Tuning a Minibinder to Glycerol-3-Phosphate Cytidylyltransferase

A phenylalanine sits in a surface loop of glycerol-3-phosphate cytidylyltransferase, beside a patch of nonpolar side chains bordered by acidic ones. This is the site for a 70-residue helical minibinder. All structures and outcomes here are computed from models of the interface, not measured.

Target sequence: MKTQRIGITFSSFDLLHAGHIKMLEEAKTVCDYLIVGLQIDPSHDRPNKNKPSQTIVERYIQLKAVNAVDEIIPYYTEEDLLDILKSFVIDVRIIGDDYMDKDFTGKKYCEEKGIEIFYNKRDHRFSTSDLRRRIYEAEKEKYSKAEPVK

Starting binder: DDDDEEKLKKKIEKMKKDPKIKKLAKKINPKGNGKKALKFLLSSYLLMMAANGEFDEFEELMKLVKKKYK

The two are predicted to dock like this:
């Protein structure tokens, strides 16, 4: 009989920020072993998604340093995501609470197989979009201040 | 080329025998089933090796793993 709960969460984890850390720490409160499905390039099969700014190796190294993360499995597509759920013993699927009222890949499968779905709390103070915006504005301001006064 | 592809295939076969893959499989795939499970276990191992600086060919090796275990 299995005594360890295995959890999984899926994301690109591009531009790892405080919000990602808080979500991973919360995810680890509902499982004993946390697997991160690390999406190599979301734009591969969803062209409206951004290509990651960081390489897969950079994102792996950063995630490996997060204490909550026990294993990292890379994947490309939504079909790969579903195949991972079918291929391994998974007890809980962790996904952001903004998906609570939405369909998502693997939802029906988790419900049919008795895989718990845990809706992870999102701290809206931190996001990749906001981080990108702040970086852009800082670089724009720096460039303007760098103009010669002479 | 054909020689380069054959070298990569031999590297993949060697990795399948690595004790680290067997340990991970016992934890998350204890039933030992599924050709697709091995694909993802090898992918995880390849990424670890690339992160450790063991090679630069992550994408090339991933293409072969996906082809072989599709």
């Amino acid at each position: 009989m299995k005594t360890q709960r295995i959890g999984i969460t899926f994301s690109s984890f591009d531009l790892l920020h405080a919000g990602h850390i808080k979500m991973l720490e919360e995810a680890k409160t509902v499982c004993d072993y946390l697997i991160v499905g690390l999406q190599i390039d979301p734009s591969h099969d969803r062209p409206n998604k951004n290509k990651p700014s960081q390489t897969i190796v950079e994102r792996y190294i950063q995630l490996k340093a997060v204490n909550a993360v026990d294993e990292i499995i890379p994947y490309y597509t939504e079909e790969d995501l579903l195949d991972i759920l079918k291929s391994f013993v998974i007890d809980v699927r962790i996904i952001g609470d903004d998906y609570m009222d939405k369909d998502f890949t693997g939802k029906k499968y988790c419900e049919e197989k008795g895989i718990e779905i845990f809706y992870n709390k999102r701290d809206h103070r931190f996001s990749t979009s906001d981080l990108r915006r702040r970086i852009y504005e800082a670089e724009k301001e720096k460039y303007s201040k760098a103009e010669p006064v002479k | 080329d054909d020689d380069d592809e054959e070298k990569l295939k031999k590297k993949i076969e060697k990795m399948k025998k690595d004790p680290k893959i067997k340990k991970l499989a016992k934890k998350i795939n204890p039933k030992g089933n599924g050709k697709k499970a091995l694909k993802f276990l090898l992918s995880s191992y390849l990424l670890m090796m690339a992160a450790n600086g063991e090679f630069d060919e992550f994408e090339e090796l991933m293409k072969l793993v996906k082809k072989k275990y599709k």

That phenylalanine is target F88. Mutations are always in the binder. Each mutant is made from, and compared with, the incumbent, meaning the best design so far.

Problem. L47, in helix 3, nestles among target I56, V57, Y60 and P74. Where does the L47R mutant land relative to the incumbent?

Solution. Far below it, by prediction. No reliable binding mode emerges, probably because this nonpolar patch offers a buried charge no partner.

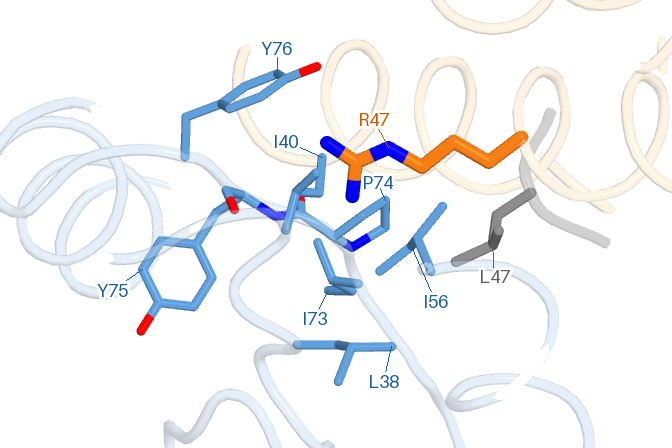
L47R overlaid on the incumbent's pose near target I56, I73 and P74, with the old side chain gray, the new one orange and target residues blue. The close-ups each come from a single predicted structure, whose polar contacts are dashed; a bond that most other predictions lack is treated as absent in the text.

Problem. F40, in helix 3, lies against target I73, D80, D83, I84 and F88. In helix 4, F58 meets target I40, I56 and P74, while E59 grazes target I40 and Y76. Evaluate F40R, F58W and E59D together.

Solution. The mutant probably underperforms the incumbent by a wide margin. R40 forms salt bridges to target D80 and D83, W58 loses target I40, and D59 has no lasting contact. The bridges may not repay the loss of an aromatic ring, though the three effects cannot be separated.

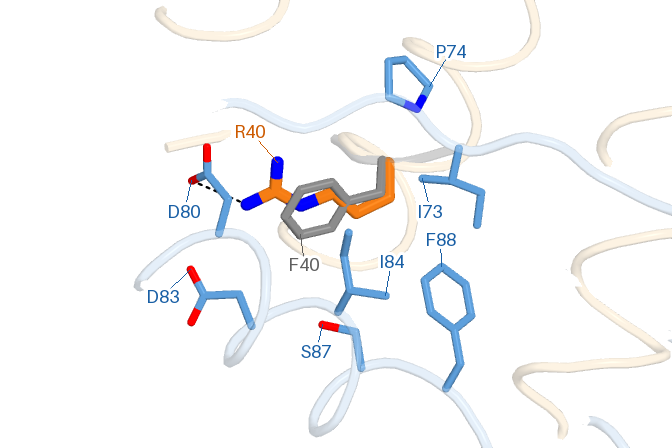
F40R with target I73, D80, D83, I84 and F88.

Problem. If the binder carried only E59S, shortening the glutamate that grazes target I40 and Y76, would binding get stronger?

Solution. No, predicted binding stays about the same, so E59 remains. Serine makes no lasting contact, suggesting the glutamate's contribution is small.

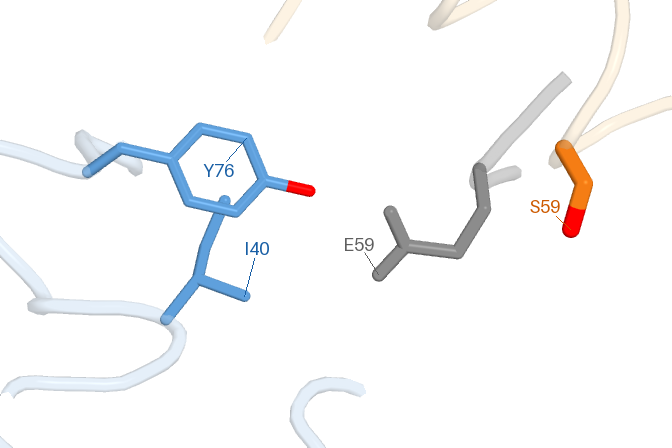
E59S with target I40 and Y76.

Problem. In helix 3, K36 forms a salt bridge with target D83, L41 touches target F88, and L47 fills the patch by target Y60. Would I regret ordering K36M, L41W and L47E together?

Solution. Probably; predicted binding is far worse, and the model cannot place the binder reliably. A charge at 47 is again a suspect, but the lost lysine and bulky tryptophan may contribute.

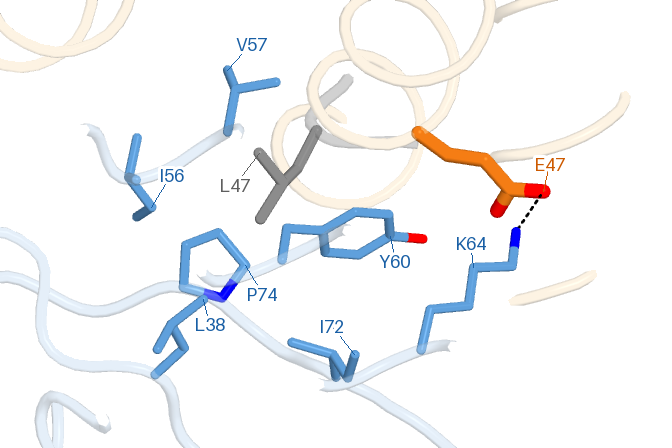
L47E with target I56, V57, Y60 and P74.

Problem. K36 pairs with target D83, A37 in helix 3 touches target F88, and F58 meets target I40, I56 and P74. Where does a mutant with K36Q, A37H and F58H land?

Solution. Below the incumbent, in the prediction. Q36 touches target D83 without a salt bridge, H37 stays against target F88, and H58 contacts target I56 and V57. Lost charge pairing and a more polar ring at 58 are both plausible costs.

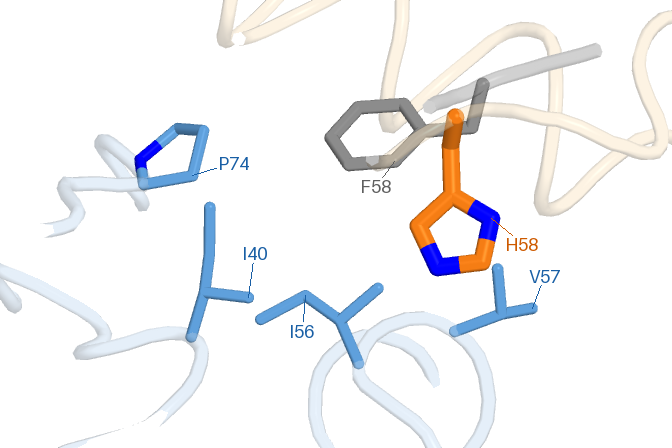
F58H with target I40, I56, V57 and P74.

Problem. Evaluate A37N, which replaces the small alanine beside target F88 with a polar amide.

Solution. It probably outperforms the incumbent by a large margin, and takes its place. N37 rests against target S87 and hydrogen-bonds to it, likely anchoring this edge of the interface. Nearby contacts rearrange too: binder K23 reaches target Y33 and binder L24 reaches target I73, while binder I28 and P30 let go of target V89.

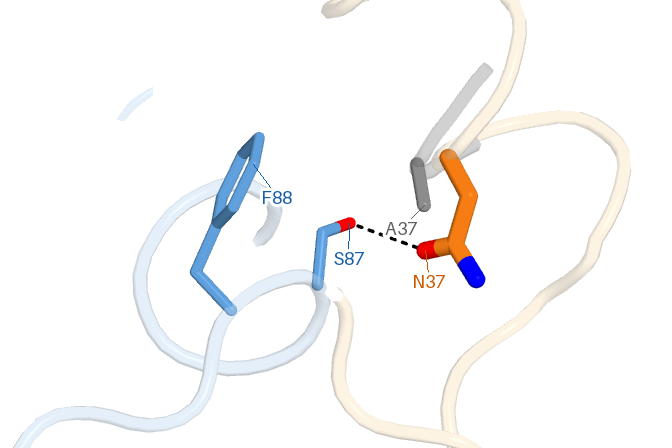
A37N with target S87 and F88.

Problem. In helix 2, K20 now sits near the like charge of target K64, and K23 touches target Y33. F40 spans target I73, D80, D83, I84, S87 and F88. Would K20R, K23H and F40T together strengthen binding?

Solution. No, binding is predicted to weaken sharply. R20 and H23 hold no lasting contacts. T40 hydrogen-bonds to target S87 but misses target D80, D83 and I84, so it may be too small for the space.

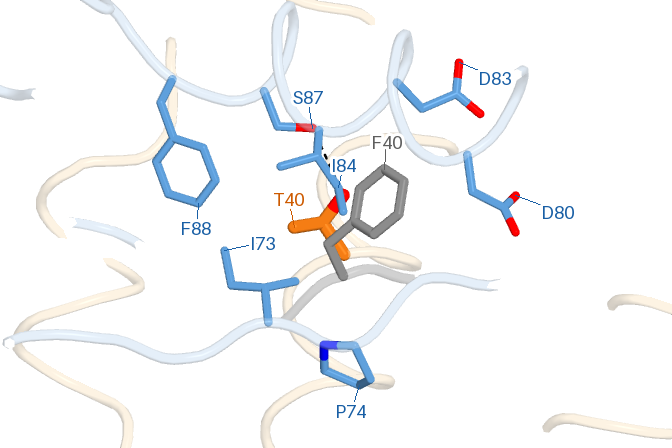
F40T with target I73, D80, D83, I84, S87 and F88.

Problem. Would I regret ordering K20R alone, changing the lysine near target K64?

Solution. Probably; predicted binding gets worse. R20 has no stable partner, and hydrogen bonds from binder N29 and S44 to the target backbone disappear. Nothing at position 20 itself explains the decline.

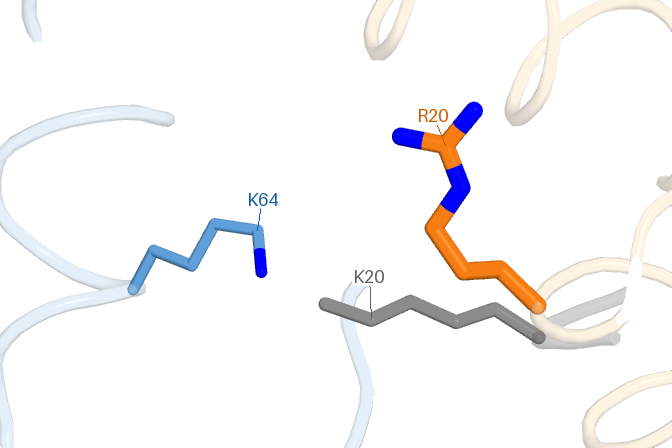
K20R with target K64.

Problem. K27, in helix 2, hydrogen-bonds to target Q4, touches target I6 and Y33, and shares a backbone hydrogen bond with target V89. Where does K27H land?

Solution. Below the incumbent, as modelled. H27 keeps everything except the bond to Q4, while the distant binder F58 loses its contacts. Either loss could matter.

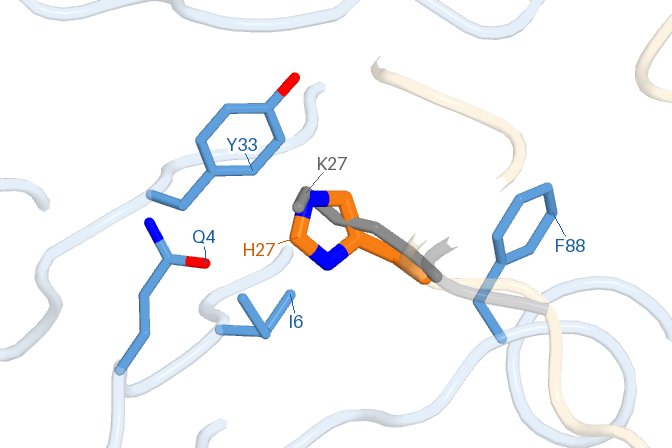
K27H with target Q4, I6, Y33 and F88.

Problem. K23 touches target Y33, I28 in the loop after helix 2 touches target F88, and F40 covers target I73 and I84. Evaluate K23R, I28V and F40S together.

Solution. The mutant probably falls far short of the incumbent, and no dependable complex is found. Shrinking two neighbors of target F88, especially the large ring, may hollow out the interface.

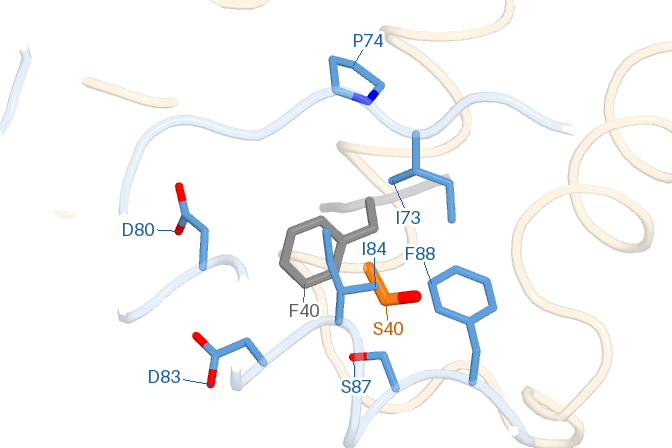
F40S overlaid on the incumbent's pose near target I73, I84 and F88.

Problem. L24, in helix 2, contacts target E71, I73 and F88. K36 pairs with target D83, and F40 lies between target I73 and D83. Would L24F, K36M and F40T together strengthen binding?

Solution. No, it is expected to weaken greatly, and the binder's placement becomes uncertain. Removing both a salt bridge and the ring at 40 is a likely cause, though F24 may also crowd its neighbors.

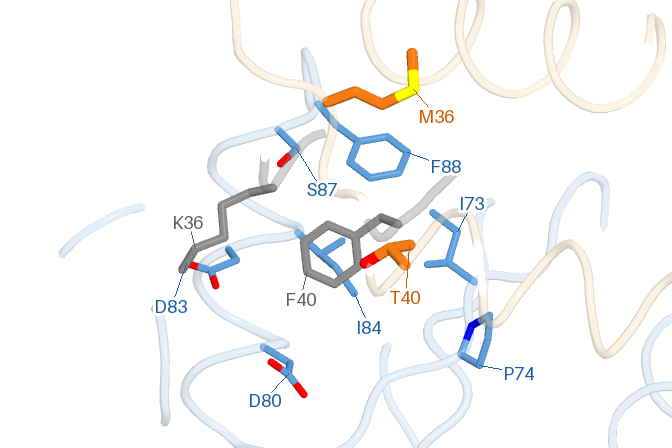
F40T and K36M with target I73, D80, D83 and F88.

Problem. Loop residue P30 has no lasting target contact, K39 in helix 3 forms a salt bridge with target D80, and E59 now hydrogen-bonds to target Y76. Would I regret ordering P30E, K39R and E59K together?

Solution. Probably; predicted binding is much worse. The binder shifts, R39 pairs with target E71 instead, and neither E30 nor K59 finds a partner. Losing proline might loosen the loop, but no single cause is isolated.

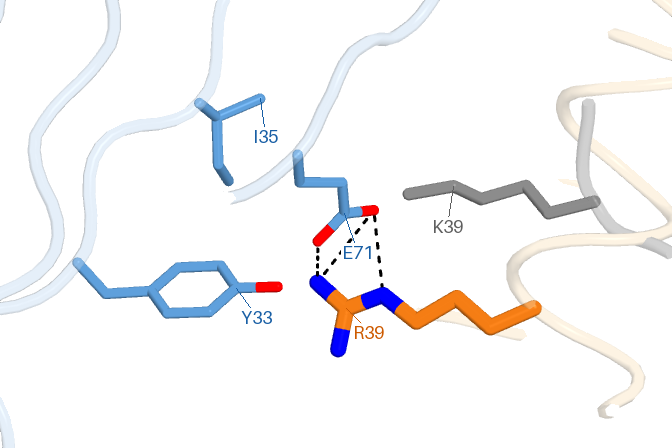
K39R with target Y33, I35 and E71, the old binder overlaid on the new pose.

Problem. Where does K23R alone land, replacing the lysine against target Y33?

Solution. On par, by prediction, so K23 stays. R23 only brushes Y33, suggesting that this contact matters little and that K23R is not the main problem in the earlier F40S mutant.

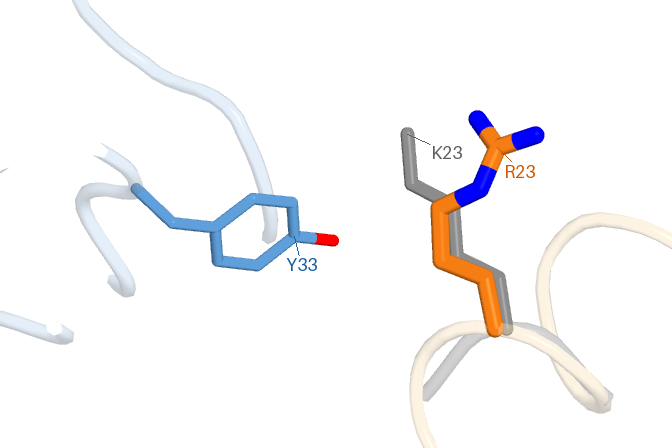
K23R with target Y33.

Problem. Loop residue N29 hydrogen-bonds to the backbone of target K86, shares a backbone bond with target S87, and touches target S87 and F88. Evaluate N29D.

Solution. It probably underperforms the incumbent. D29 keeps none of these contacts. Aspartate lacks asparagine's side-chain hydrogen-bond donor, and its charge likely sits poorly beside backbone carbonyls.

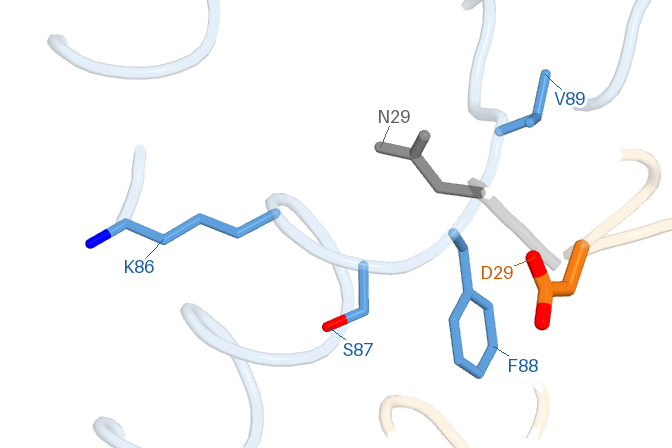
N29D with target K86, S87, F88 and V89.

Problem. I28 and F40 both touch target F88, while K66 in helix 4 hydrogen-bonds to target H44 and leans on target Y76. Would I28V, F40S and K66R together strengthen binding?

Solution. No, predicted binding drops steeply, without a trustworthy docked arrangement. As before, serine probably leaves too much empty space at 40, though it has company here too.

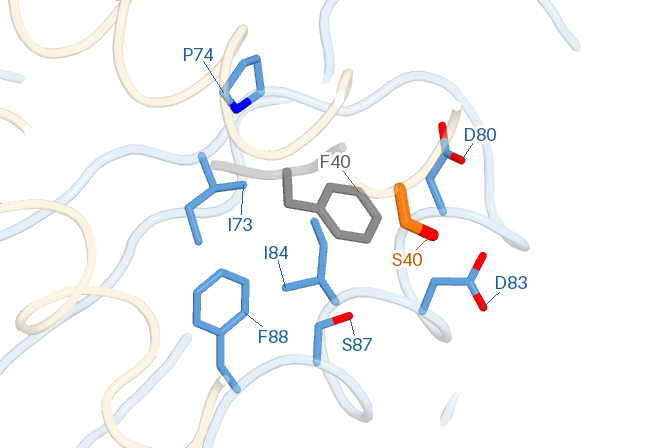
F40S overlaid on the incumbent's pose near target I73, D83, I84 and F88.

Problem. Would I regret ordering E59D, shortening the side chain that hydrogen-bonds to target Y76?

Solution. Not really; predicted binding is essentially unchanged, and the incumbent stays. D59 loses the bond, which is probably too exposed to water to be worth much.

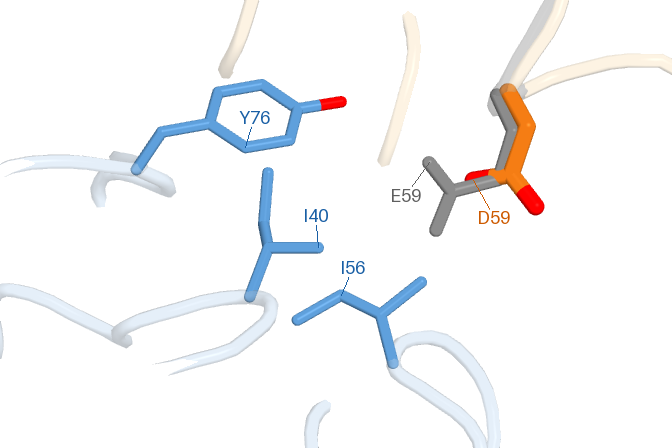
E59D with target I40, I56 and Y76.

Problem. K27 engages target Q4, I6, Y33 and V89, I28 touches target F88, and K66 meets target H44 and Y76. Where does a mutant with K27H, I28V and K66R land?

Solution. Above the incumbent, by prediction, so all three mutations are kept. H27 retains the lysine's contacts, this time including target Q4, and V28 still touches target F88. R66 stays on target Y76 and trades the bond to target H44 for a salt bridge with target D80. Binder L41 also gains target F88, and binder S44 bonds to target E71. The new bridge may help, but no mutation earns sole credit, and K27H alone fares worse. Since I28V and K66R are tolerated here, F40S looks more responsible for the earlier collapses.

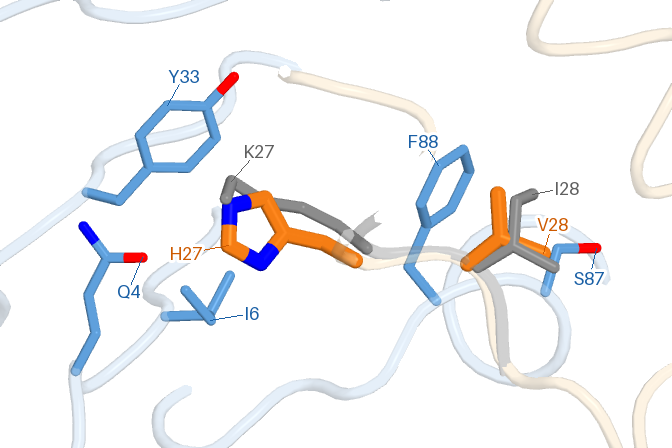
K27H and I28V with target Q4, I6, Y33 and F88.

The best design carries K27H, I28V, A37N and K66R. It is predicted to bind far better than the starting design, with a confidently modelled interface.

Final binder: DDDDEEKLKKKIEKMKKDPKIKKLAKHVNPKGNGKKNLKFLLSSYLLMMAANGEFDEFEELMKLVRKKYK

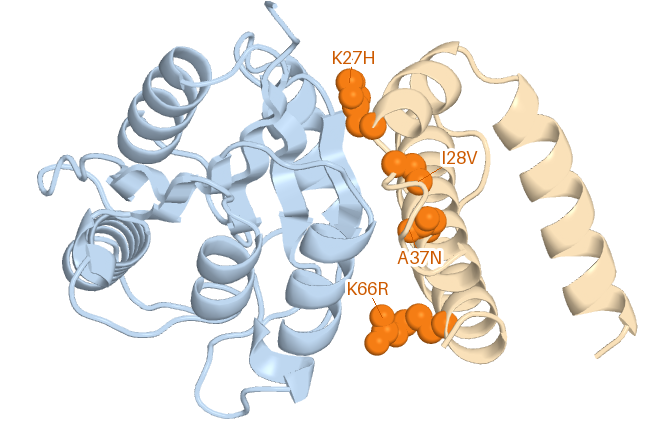
The final complex, with the target pale blue, the binder pale orange and mutated side chains as orange spheres.

The predictions favor a nonpolar core: phenylalanine at binder position 40 against target I73, I84 and F88, leucine at 47 against target I56, Y60 and P74, and probably phenylalanine at 58. Around it, they favor neutral amides at 29 and 37 for hydrogen bonds to target K86 and S87, with A37N the only improvement traced to one mutation. Positive side chains at 36, 39 and 66 appear to suit target D80 and D83, while 23 and 59 tolerate the substitutions tried singly.

They disfavor charge at 47, aspartate at 29, arginine at 20 and histidine at 27 on its own. Small or charged residues at 40 also look costly, although they are only tried alongside other mutations.